# Fitting a minibinder to bacteriophage Gp15

Let's begin with an aspartate: a negative charge sitting right beside a stretch of leucines and phenylalanines. It belongs to our target, the Gp15 protein of a Leuconostoc bacteriophage, and facing it is a helical minibinder of 65 residues.

Here is the target: MRLNEQLTDIIEFDGHQYELNMSFDNVLTLFDMLADDELTEFEKLNGAIILLIGHDIEVDWQTKQDIFEAVFKQAINSTSNDDVSYDLAGNPMPNNPSEQEKDFDLKQDADLIFASFLFDYKIDLFEQQGKMHWKKFIALLNNLSSETPLSRIREIRNYQPSKHDSAEYKEKMQKLKRRVALREEGDYG

And here is the starting binder: NEEAEKYIKIFRKLSKGNPSIEKLFKRLERDYEDDEDDFFFILWLLLKAIMKYNGEDFDDDFFDD

The predicted pose of the binder on its target:
């Protein structure tokens, strides 16, 4: 991201330019729709085009898929942040998924994220709906201070007992870790 | 349970007149009815953040755990 350039939300495909709705809330809505098991793959793809472009386009299914994959790679899951990739729900994925577990979830931790933006930035995310670009939202999210609610919960989720910890401290931290643990998919509470 | 109810009352008071914080409170209130024990620590963290945002500081010690 370059500070002397506007965040450009135009993608070119087959000589056509498409203006994208890249507000963070629209991208979150896209992720909710993509995770909806009641929708077919065709419904998800058509819905993604409508959410991102604002209207249906008269092209074949394969071209819609190519457009969506290009948008997702270029605008949502940019390679400029090679340390972190995002799944279709918008959550960070490790580069080596067998060795790392995610420690936050955009949906489960929405309240923590909202409060953390108030804490660090004095930004009210509900007031930013339709306004804040997805890339700006992700940059701010990734740079939350260690003192925010989200960062404190992530730290507890990553707690590993040390031989220098007292037995009482270990017990307290393990209890907290269980209380704040991420829930498995389909078990959102 | 009694501590969670104290935090909920404070959150309700702080949410008054702020639509965004009111939305947060309504979500938390629903989750609280489902499982009070899981709710307590998260509620405490969220209240502390809302207090900082409002420029308020509690003189009450129930955050002192």
């Amino acid at each position: 991201m370059r500070l002397n350039e506007q965040l450009t939300d135009i993608i070119e495909f087959d000589g056509h330019q498409y203006e994208l709705n890249m507000s963070f809330d629209n991208v979150l809505t896209l992720f909710d729709m993509l995770a909806d098991d009641e929708l077919t793959e065709f419904e998800k793809l058509n819905g993604a085009i409508i959410l991102l472009i604002g209207h249906d386009i008269e092209v074949d299914w394969q071209t819609k898929q190519d457009i969506f994959e290009a948008v997702f790679k270029q605008a949502i899951n940019s390679t400029s942040n090679d340390d972190v990739s995002y799944d279709l729900a918008g959550n960070p994925m490790p580069n080596n998924p067998s060795e790392q577990e995610k420690d936050f979830d955009l949906k489960q931790d929405a309240d923590l994220i909202f409060a953390s933006f108030l804490f660090d930035y004095k930004i009210d995310l509900f007031e930013q709906q339709g306004k804040m670009h997805w890339k700006k939202f992700i940059a701010l999210l990734n740079n939350l201070s260690s003192e925010t609610p989200l960062s404190r919960i992530r730290e507890i989720r990553n707690y590993q007992p040390s031989k220098h910890d007292s037995a009482e401290y270990k017990e307290k931290m393990q209890k907290l870790k269980r209380r704040v643990a991420l829930r498995e998919e389909g078990d959102y509470g | 349970n009694e501590e969670a109810e104290k935090y909920i009352k404070i959150f309700r008071k702080l949410s008054k007149g702020n639509p965004s914080i009111e939305k947060l409170f309504k979500r938390l209130e629903r989750d609280y009815e489902d499982d009070e024990d899981d709710f307590f620590f998260i509620l405490w963290l969220l209240l502390k953040a809302i207090m900082k945002y409002n420029g308020e500081d509690f003189d009450d010690d129930f955050f002192d755990d």

That aspartate is the target's Asp111. The binder's second helix runs past it and the target's Phe114 and Phe126, while the third helix covers a largely nonpolar target surface that includes Ala115, Phe119 and Ile153.

Nothing here is measured: the complexes are predicted, and each outcome is a computed assessment of their interfaces. Every trial makes replacements in the parent sequence, meaning the best binder so far, and is compared with it.

## 1. Position 24

We start with arginine in place of Leu24, and the modelled interaction gets weaker. This leucine, on the second helix, rests against the target's Asp111 and Phe114. With arginine, the binder has no reliable placement, so we have no new contacts to read. A positive charge might look attractive beside an aspartate, but the neighboring aromatic ring probably favors a nonpolar partner. Leucine stays.

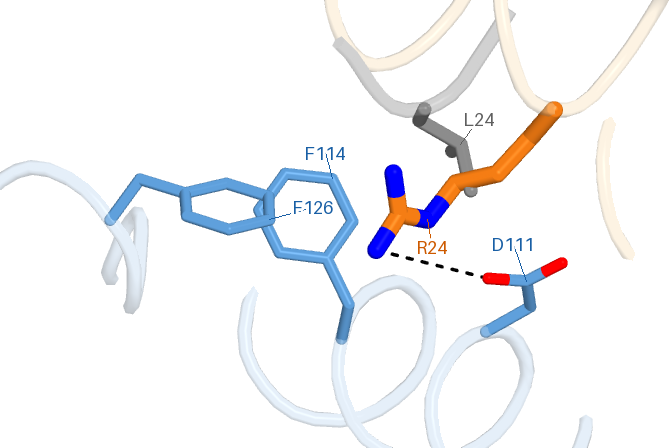
Arginine (orange) in place of Leu24 (gray), with the target's Asp111, Phe114 and Phe126 in blue. In every panel, a dashed line is a polar contact in that particular model; the text counts only contacts that most of the models share.

## 2. Position 28

Next comes methionine in place of Leu28, which is predicted to be harmless but brings no gain. From this spot on the second helix, either side chain only grazes the target's Asp111, so the interface presumably sees little difference. The parent sequence is unchanged.

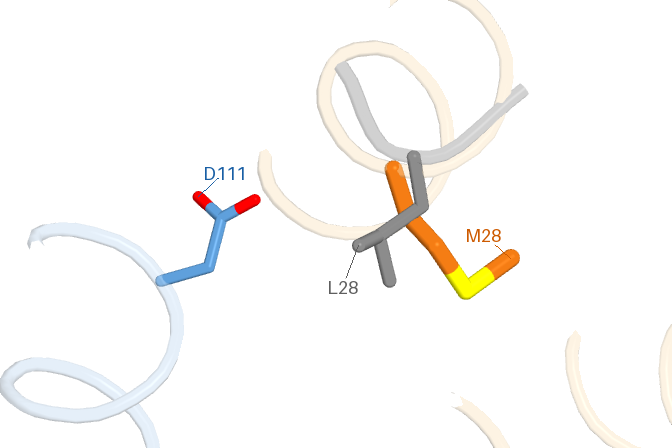
Methionine in place of Leu28, with the target's Asp111.

## 3. Positions 27, 53 and 65

Now take glutamate in place of each of Arg27, Tyr53 and Asp65. The variant underperforms in silico and is set aside.

In the parent sequence, Arg27 forms a salt bridge with the target's Asp111, Tyr53 lies against its Leu118 and Lys122, and the terminal Asp65 just brushes its Lys172. The variant's position on the target is uncertain. Charge repulsion at 27 and a lost aromatic surface at 53 are both plausible causes, and we cannot separate them.

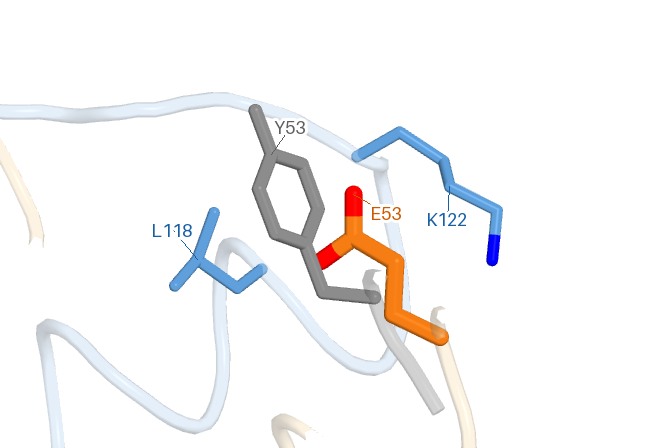
Glutamate in place of Tyr53, with the target's Leu118 and Lys122.

## 4. Positions 24 and 38

With glycine in place of Leu24 and glutamate in place of Asp38, the modelled interaction weakens, and neither replacement is kept. No dependable arrangement of the complex emerges. Asp38, on the third helix, hardly reaches the target's Arg179, and glutamate preserves its charge. Glycine is the likelier culprit, since it removes the side chain that meets the target's Asp111 and Phe114 and tends to loosen helices.

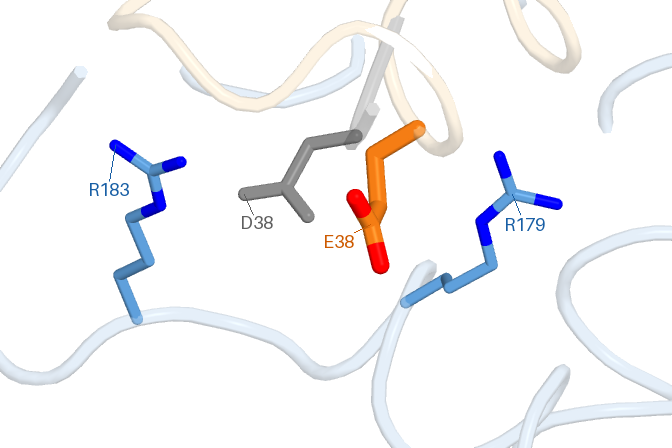
Glutamate in place of Asp38, overlaid on the parent's pose, with the target's Arg179 and Arg183.

## 5. Position 46

What about tyrosine in place of Leu46? The modelled interaction gets much stronger.

Leucine, on the third helix, touches the target's Leu112. Tyrosine keeps that contact, extends to the target's Asp111 and Ala115, and hydrogen-bonds to the Leu112 backbone. A longer side chain with a polar tip seems to suit this border between nonpolar and charged surface. Nearby, the binder's Ile42 now meets the target's Arg179, and the binder's Lys48 meets the target's Phe119. This variant becomes the parent sequence.

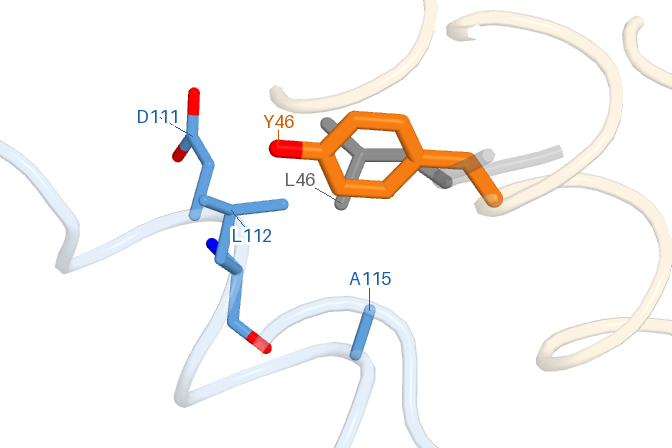
Tyrosine in place of Leu46, with the target's Asp111, Leu112 and Ala115.

## 6. Positions 49 and 63

Serine in place of Ala49, together with aspartate in place of Phe63, is predicted to be very harmful.

Ala49, on the third helix, nestles among the target's Ala115, Phe119 and Pro149. Serine gains a hydrogen bond to the Ala115 backbone but loses Pro149, and burying its hydroxyl may cost more than that bond returns. In the binder's tail, Phe63 skims the target's Arg152, whereas aspartate has no lasting partner. Either replacement could contribute, and both are dropped.

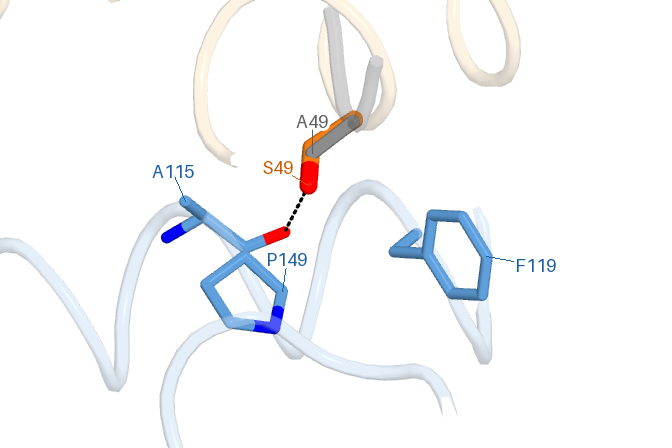
Serine in place of Ala49, with the target's Ala115, Phe119 and Pro149.

## 7. Position 27

Here we have serine in place of Arg27, and the modelled interaction holds about level. Arginine leans on the target's Asp111 and forms a salt bridge with it; serine offers a hydrogen bond instead. The binder's Lys23 also picks up the target's Phe126. So this salt bridge appears replaceable, although without a gain the parent sequence keeps arginine.

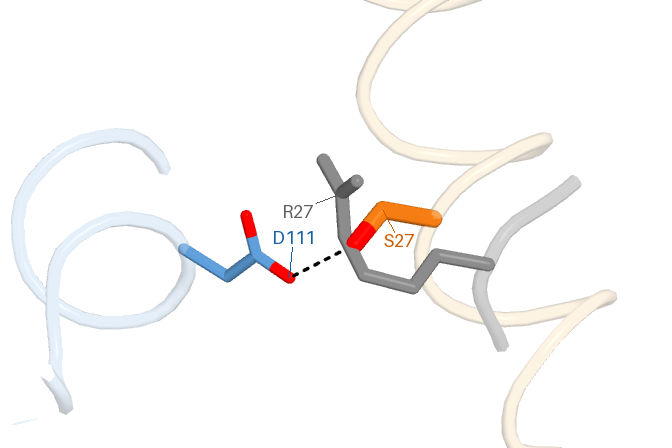
Serine in place of Arg27, with the target's Asp111.

## 8. Positions 46 and 53

This trial pairs histidine in place of Tyr46 with glutamate in place of Tyr53. It underperforms badly in silico, so both tyrosines stay.

The binder can no longer be placed with confidence. Histidine may be too short to reproduce tyrosine's contacts with the target's Asp111, Leu112 and Ala115, and glutamate is a poor substitute for a ring beside the target's Leu118. Notice that Glu53 has appeared in two losing variants, but never alone.

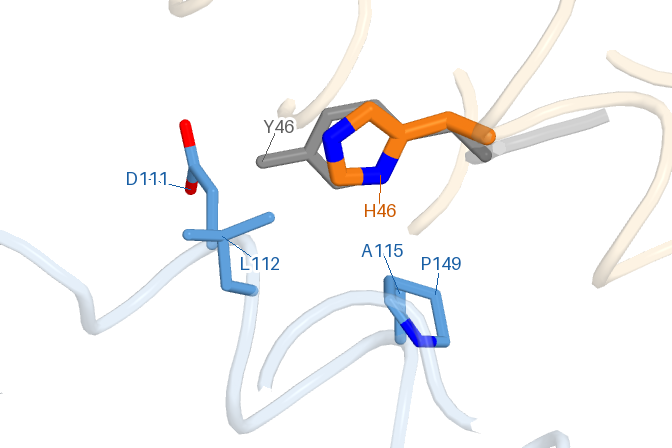
Histidine in place of Tyr46, overlaid on the parent's pose, with the target's Asp111, Leu112, Ala115 and Pro149.

## 9. Positions 7 and 38

Methionine in place of Tyr7 comes with phenylalanine in place of Asp38, and the pair is predicted to be helpful. Both enter the parent sequence.

Position 7, on the first helix, has no consistent target contact either way. At 38, aspartate lies against the target's Lys175, Leu176 and Arg179, and phenylalanine exchanges Lys175 for Val180. A better nonpolar match is a reasonable explanation, though it isn't tested alone. The binder's Tyr46 also loses its backbone hydrogen bond, which suggests that bond is dispensable.

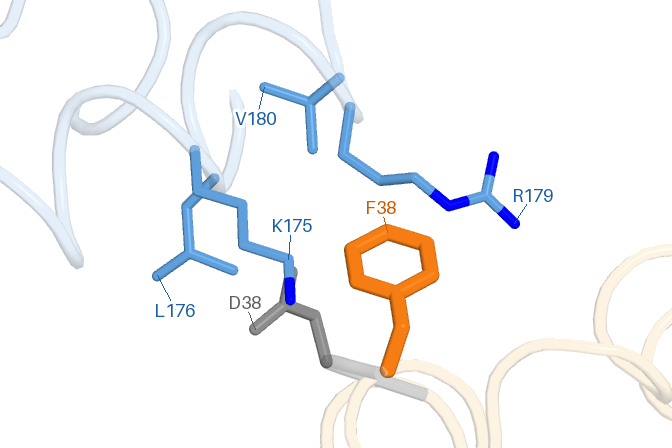
Phenylalanine in place of Asp38, with the target's Lys175, Leu176, Arg179 and Val180.

## 10. Positions 4, 56 and 63

Now consider isoleucine in place of Ala4, leucine in place of Glu56 and tyrosine in place of Phe63. The variant outperforms the parent sequence in silico, and all three replacements carry forward. Position 4 is on the first helix and the others are in loop regions. None holds a stable contact with the target before or after, so the contacts don't explain this gain.

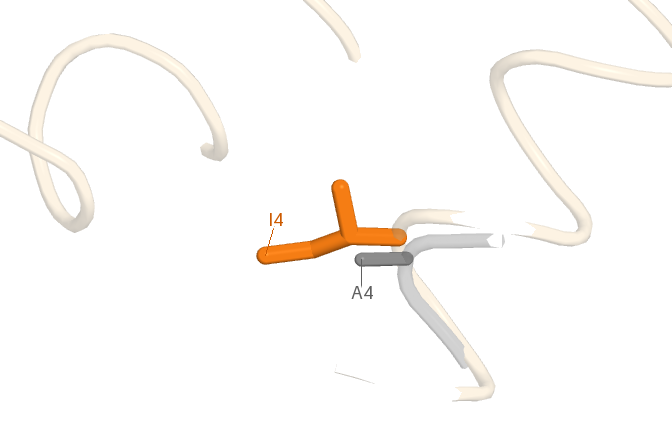
Isoleucine in place of Ala4, with no target residue close enough to be drawn.

## 11. Positions 34, 48 and 52

With methionine in place of Asp34, isoleucine in place of Lys48 and arginine in place of Lys52, the modelled interaction gets weaker.

Some details look appealing. Ile48 removes a positive charge near the target's Arg152 and touches its Phe119, while Arg52 keeps lysine's contact with Phe119 and adds a hydrogen bond to its backbone. But the loop residue Met34 gives up aspartate's salt bridge to the target's Arg179. The binder's Leu45 and Tyr46 also lose the target's Ile153 and Asp111, respectively. Those losses may outweigh the gains, and the parent sequence stands.

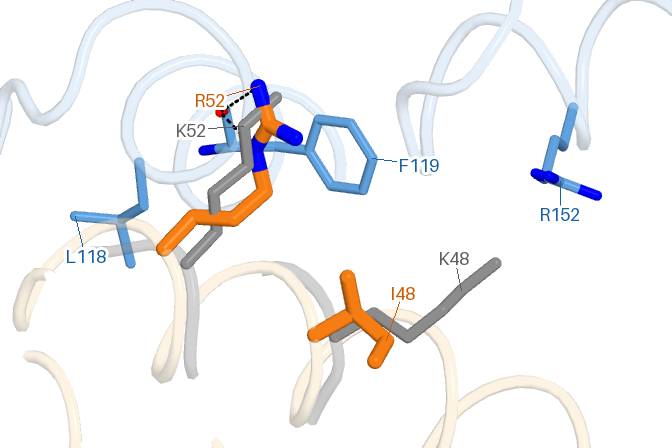
Arginine in place of Lys52 and isoleucine in place of Lys48, with the target's Leu118, Phe119 and Arg152.

## 12. Positions 42, 48 and 52

Next are tryptophan in place of Ile42, methionine in place of Lys48 and tyrosine in place of Lys52. Together they are predicted to be severely harmful, and none is kept.

In the parent sequence, these third-helix residues sit by the target's Ile153, Arg152 and Phe119, respectively, with Ile42 making only glancing contact. The variant finds no convincing position. Added bulk may keep the helix from seating, but that remains a guess.

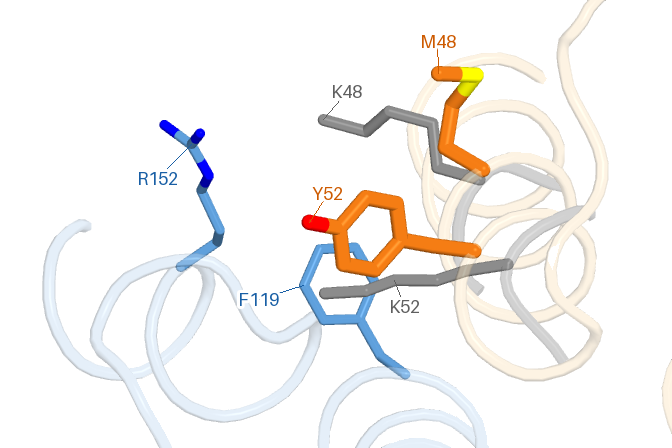
Tyrosine in place of Lys52 and methionine in place of Lys48, overlaid on the parent's pose, with the target's Phe119 and Arg152.

## 13. Positions 27, 32 and 46

Take serine in place of Arg27, asparagine in place of Tyr32 and lysine in place of Tyr46. In silico, this roughly ties with the parent sequence, which we retain.

Ser27 scarcely reaches the target's Asp111, but Lys46 takes over the salt bridge, while giving up tyrosine's contact with the target's Ala115. Likewise, position 32 lets go of the target's Arg179 as the binder's Glu33 pairs with it. These exchanges may cancel out. Tyrosine and lysine at 46 both reach Asp111, which could be why either is accommodated.

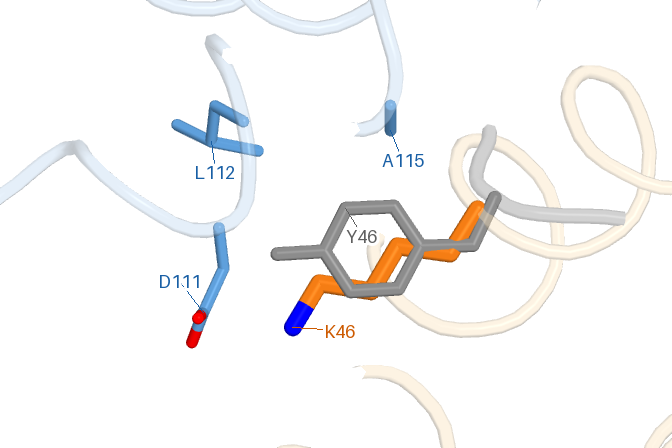
Lysine in place of Tyr46, with the target's Asp111, Leu112 and Ala115.

## 14. Position 18

Alanine in place of Asn18 is predicted to be harmless. This loop residue loses its hydrogen bond to the target's Asp124, amid small contact shifts elsewhere. Such a bond may be worth little when water can substitute for it. With nothing gained, asparagine stays.

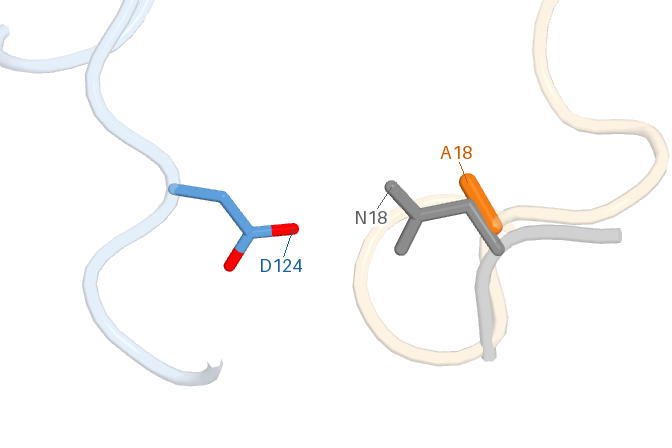
Alanine in place of Asn18, with the target's Asp124.

## 15. Position 49

Put proline in place of Ala49, and the modelled interaction gets far weaker. Contacts alone don't account for it: proline still touches the target's Ala115 and Phe119, and adds Pro149. But proline lacks the backbone hydrogen that a helix relies on, so strain in the third helix is a likely cause. We keep alanine.

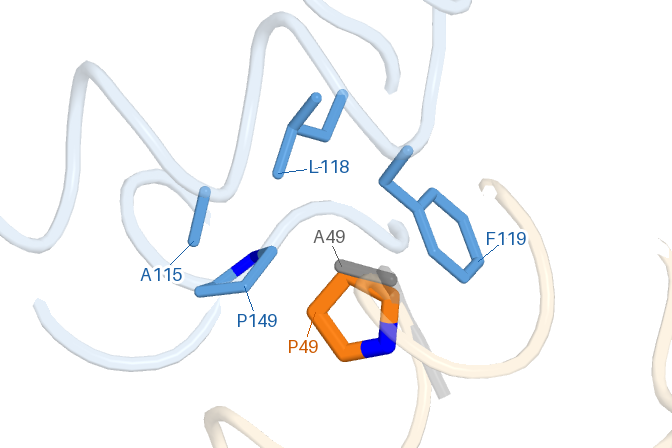
Proline in place of Ala49, with the target's Ala115, Leu118, Phe119 and Pro149.

## 16. Positions 24 and 27

A variant with lysine in place of both Leu24 and Arg27 underperforms by a wide margin in silico and is discarded. In the parent sequence, both residues meet the target's Asp111, and Leu24 also covers its Phe114; the variant gives no trustworthy complex. Since position 27 tolerates serine and lysine preserves its charge, suspicion falls mainly on losing the nonpolar leucine.

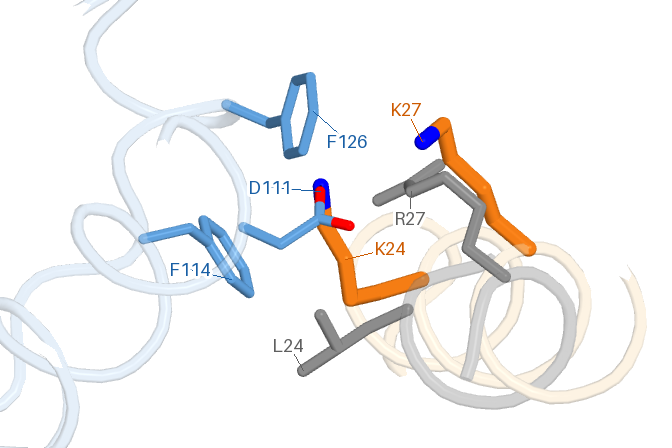
Lysine in place of both Leu24 and Arg27, with the target's Asp111, Phe114 and Phe126.

## What this target wants

The best design comes from trial 10 and far outperforms the start in silico. It carries the replacements Ile4, Met7, Phe38, Tyr46, Leu56 and Tyr63.

Here is its sequence: NEEIEKMIKIFRKLSKGNPSIEKLFKRLERDYEDDEDFFFFILWLYLKAIMKYNGLDFDDDFYDD

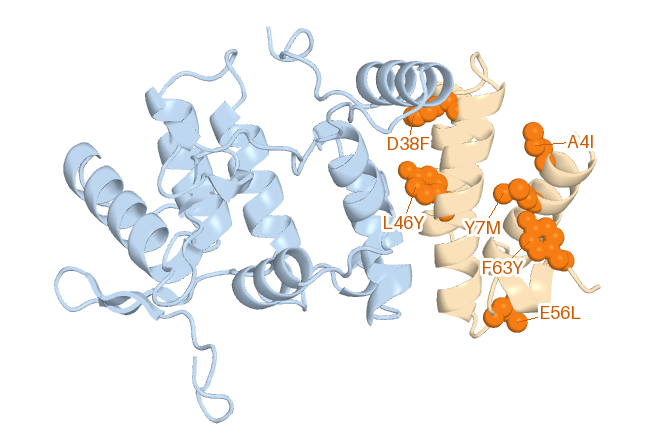
The final complex, with the target pale blue, the binder pale orange and side chains that differ from the start as orange spheres.

The predictions favor a nonpolar core carried by two binder helices: Leu24 against the target's Phe114, a small, helix-friendly Ala49 against its Ala115 and Phe119, and probably an aromatic Tyr53 against its Leu118. The binder's Ile21, Phe41 and Leu45 add to that surface but are untested.

At binder position 46, they favor a long side chain with a polar end that reaches the target's Asp111. Tyrosine gives the clearest single gain, and lysine is tolerated alongside other replacements. At 38, they appear to favor a ring against the target's Leu176 and Val180. Polar contacts from the binder's Asn18 and Arg27 look negotiable, while acidic loop residues near the target's Arg179 may be worth keeping.

They disfavor a positive charge or glycine at 24 and proline at 49. With less certainty, because these replacements come only in combinations, they also argue against serine at 49, glutamate at 53 and bulky rings at 42 and 52.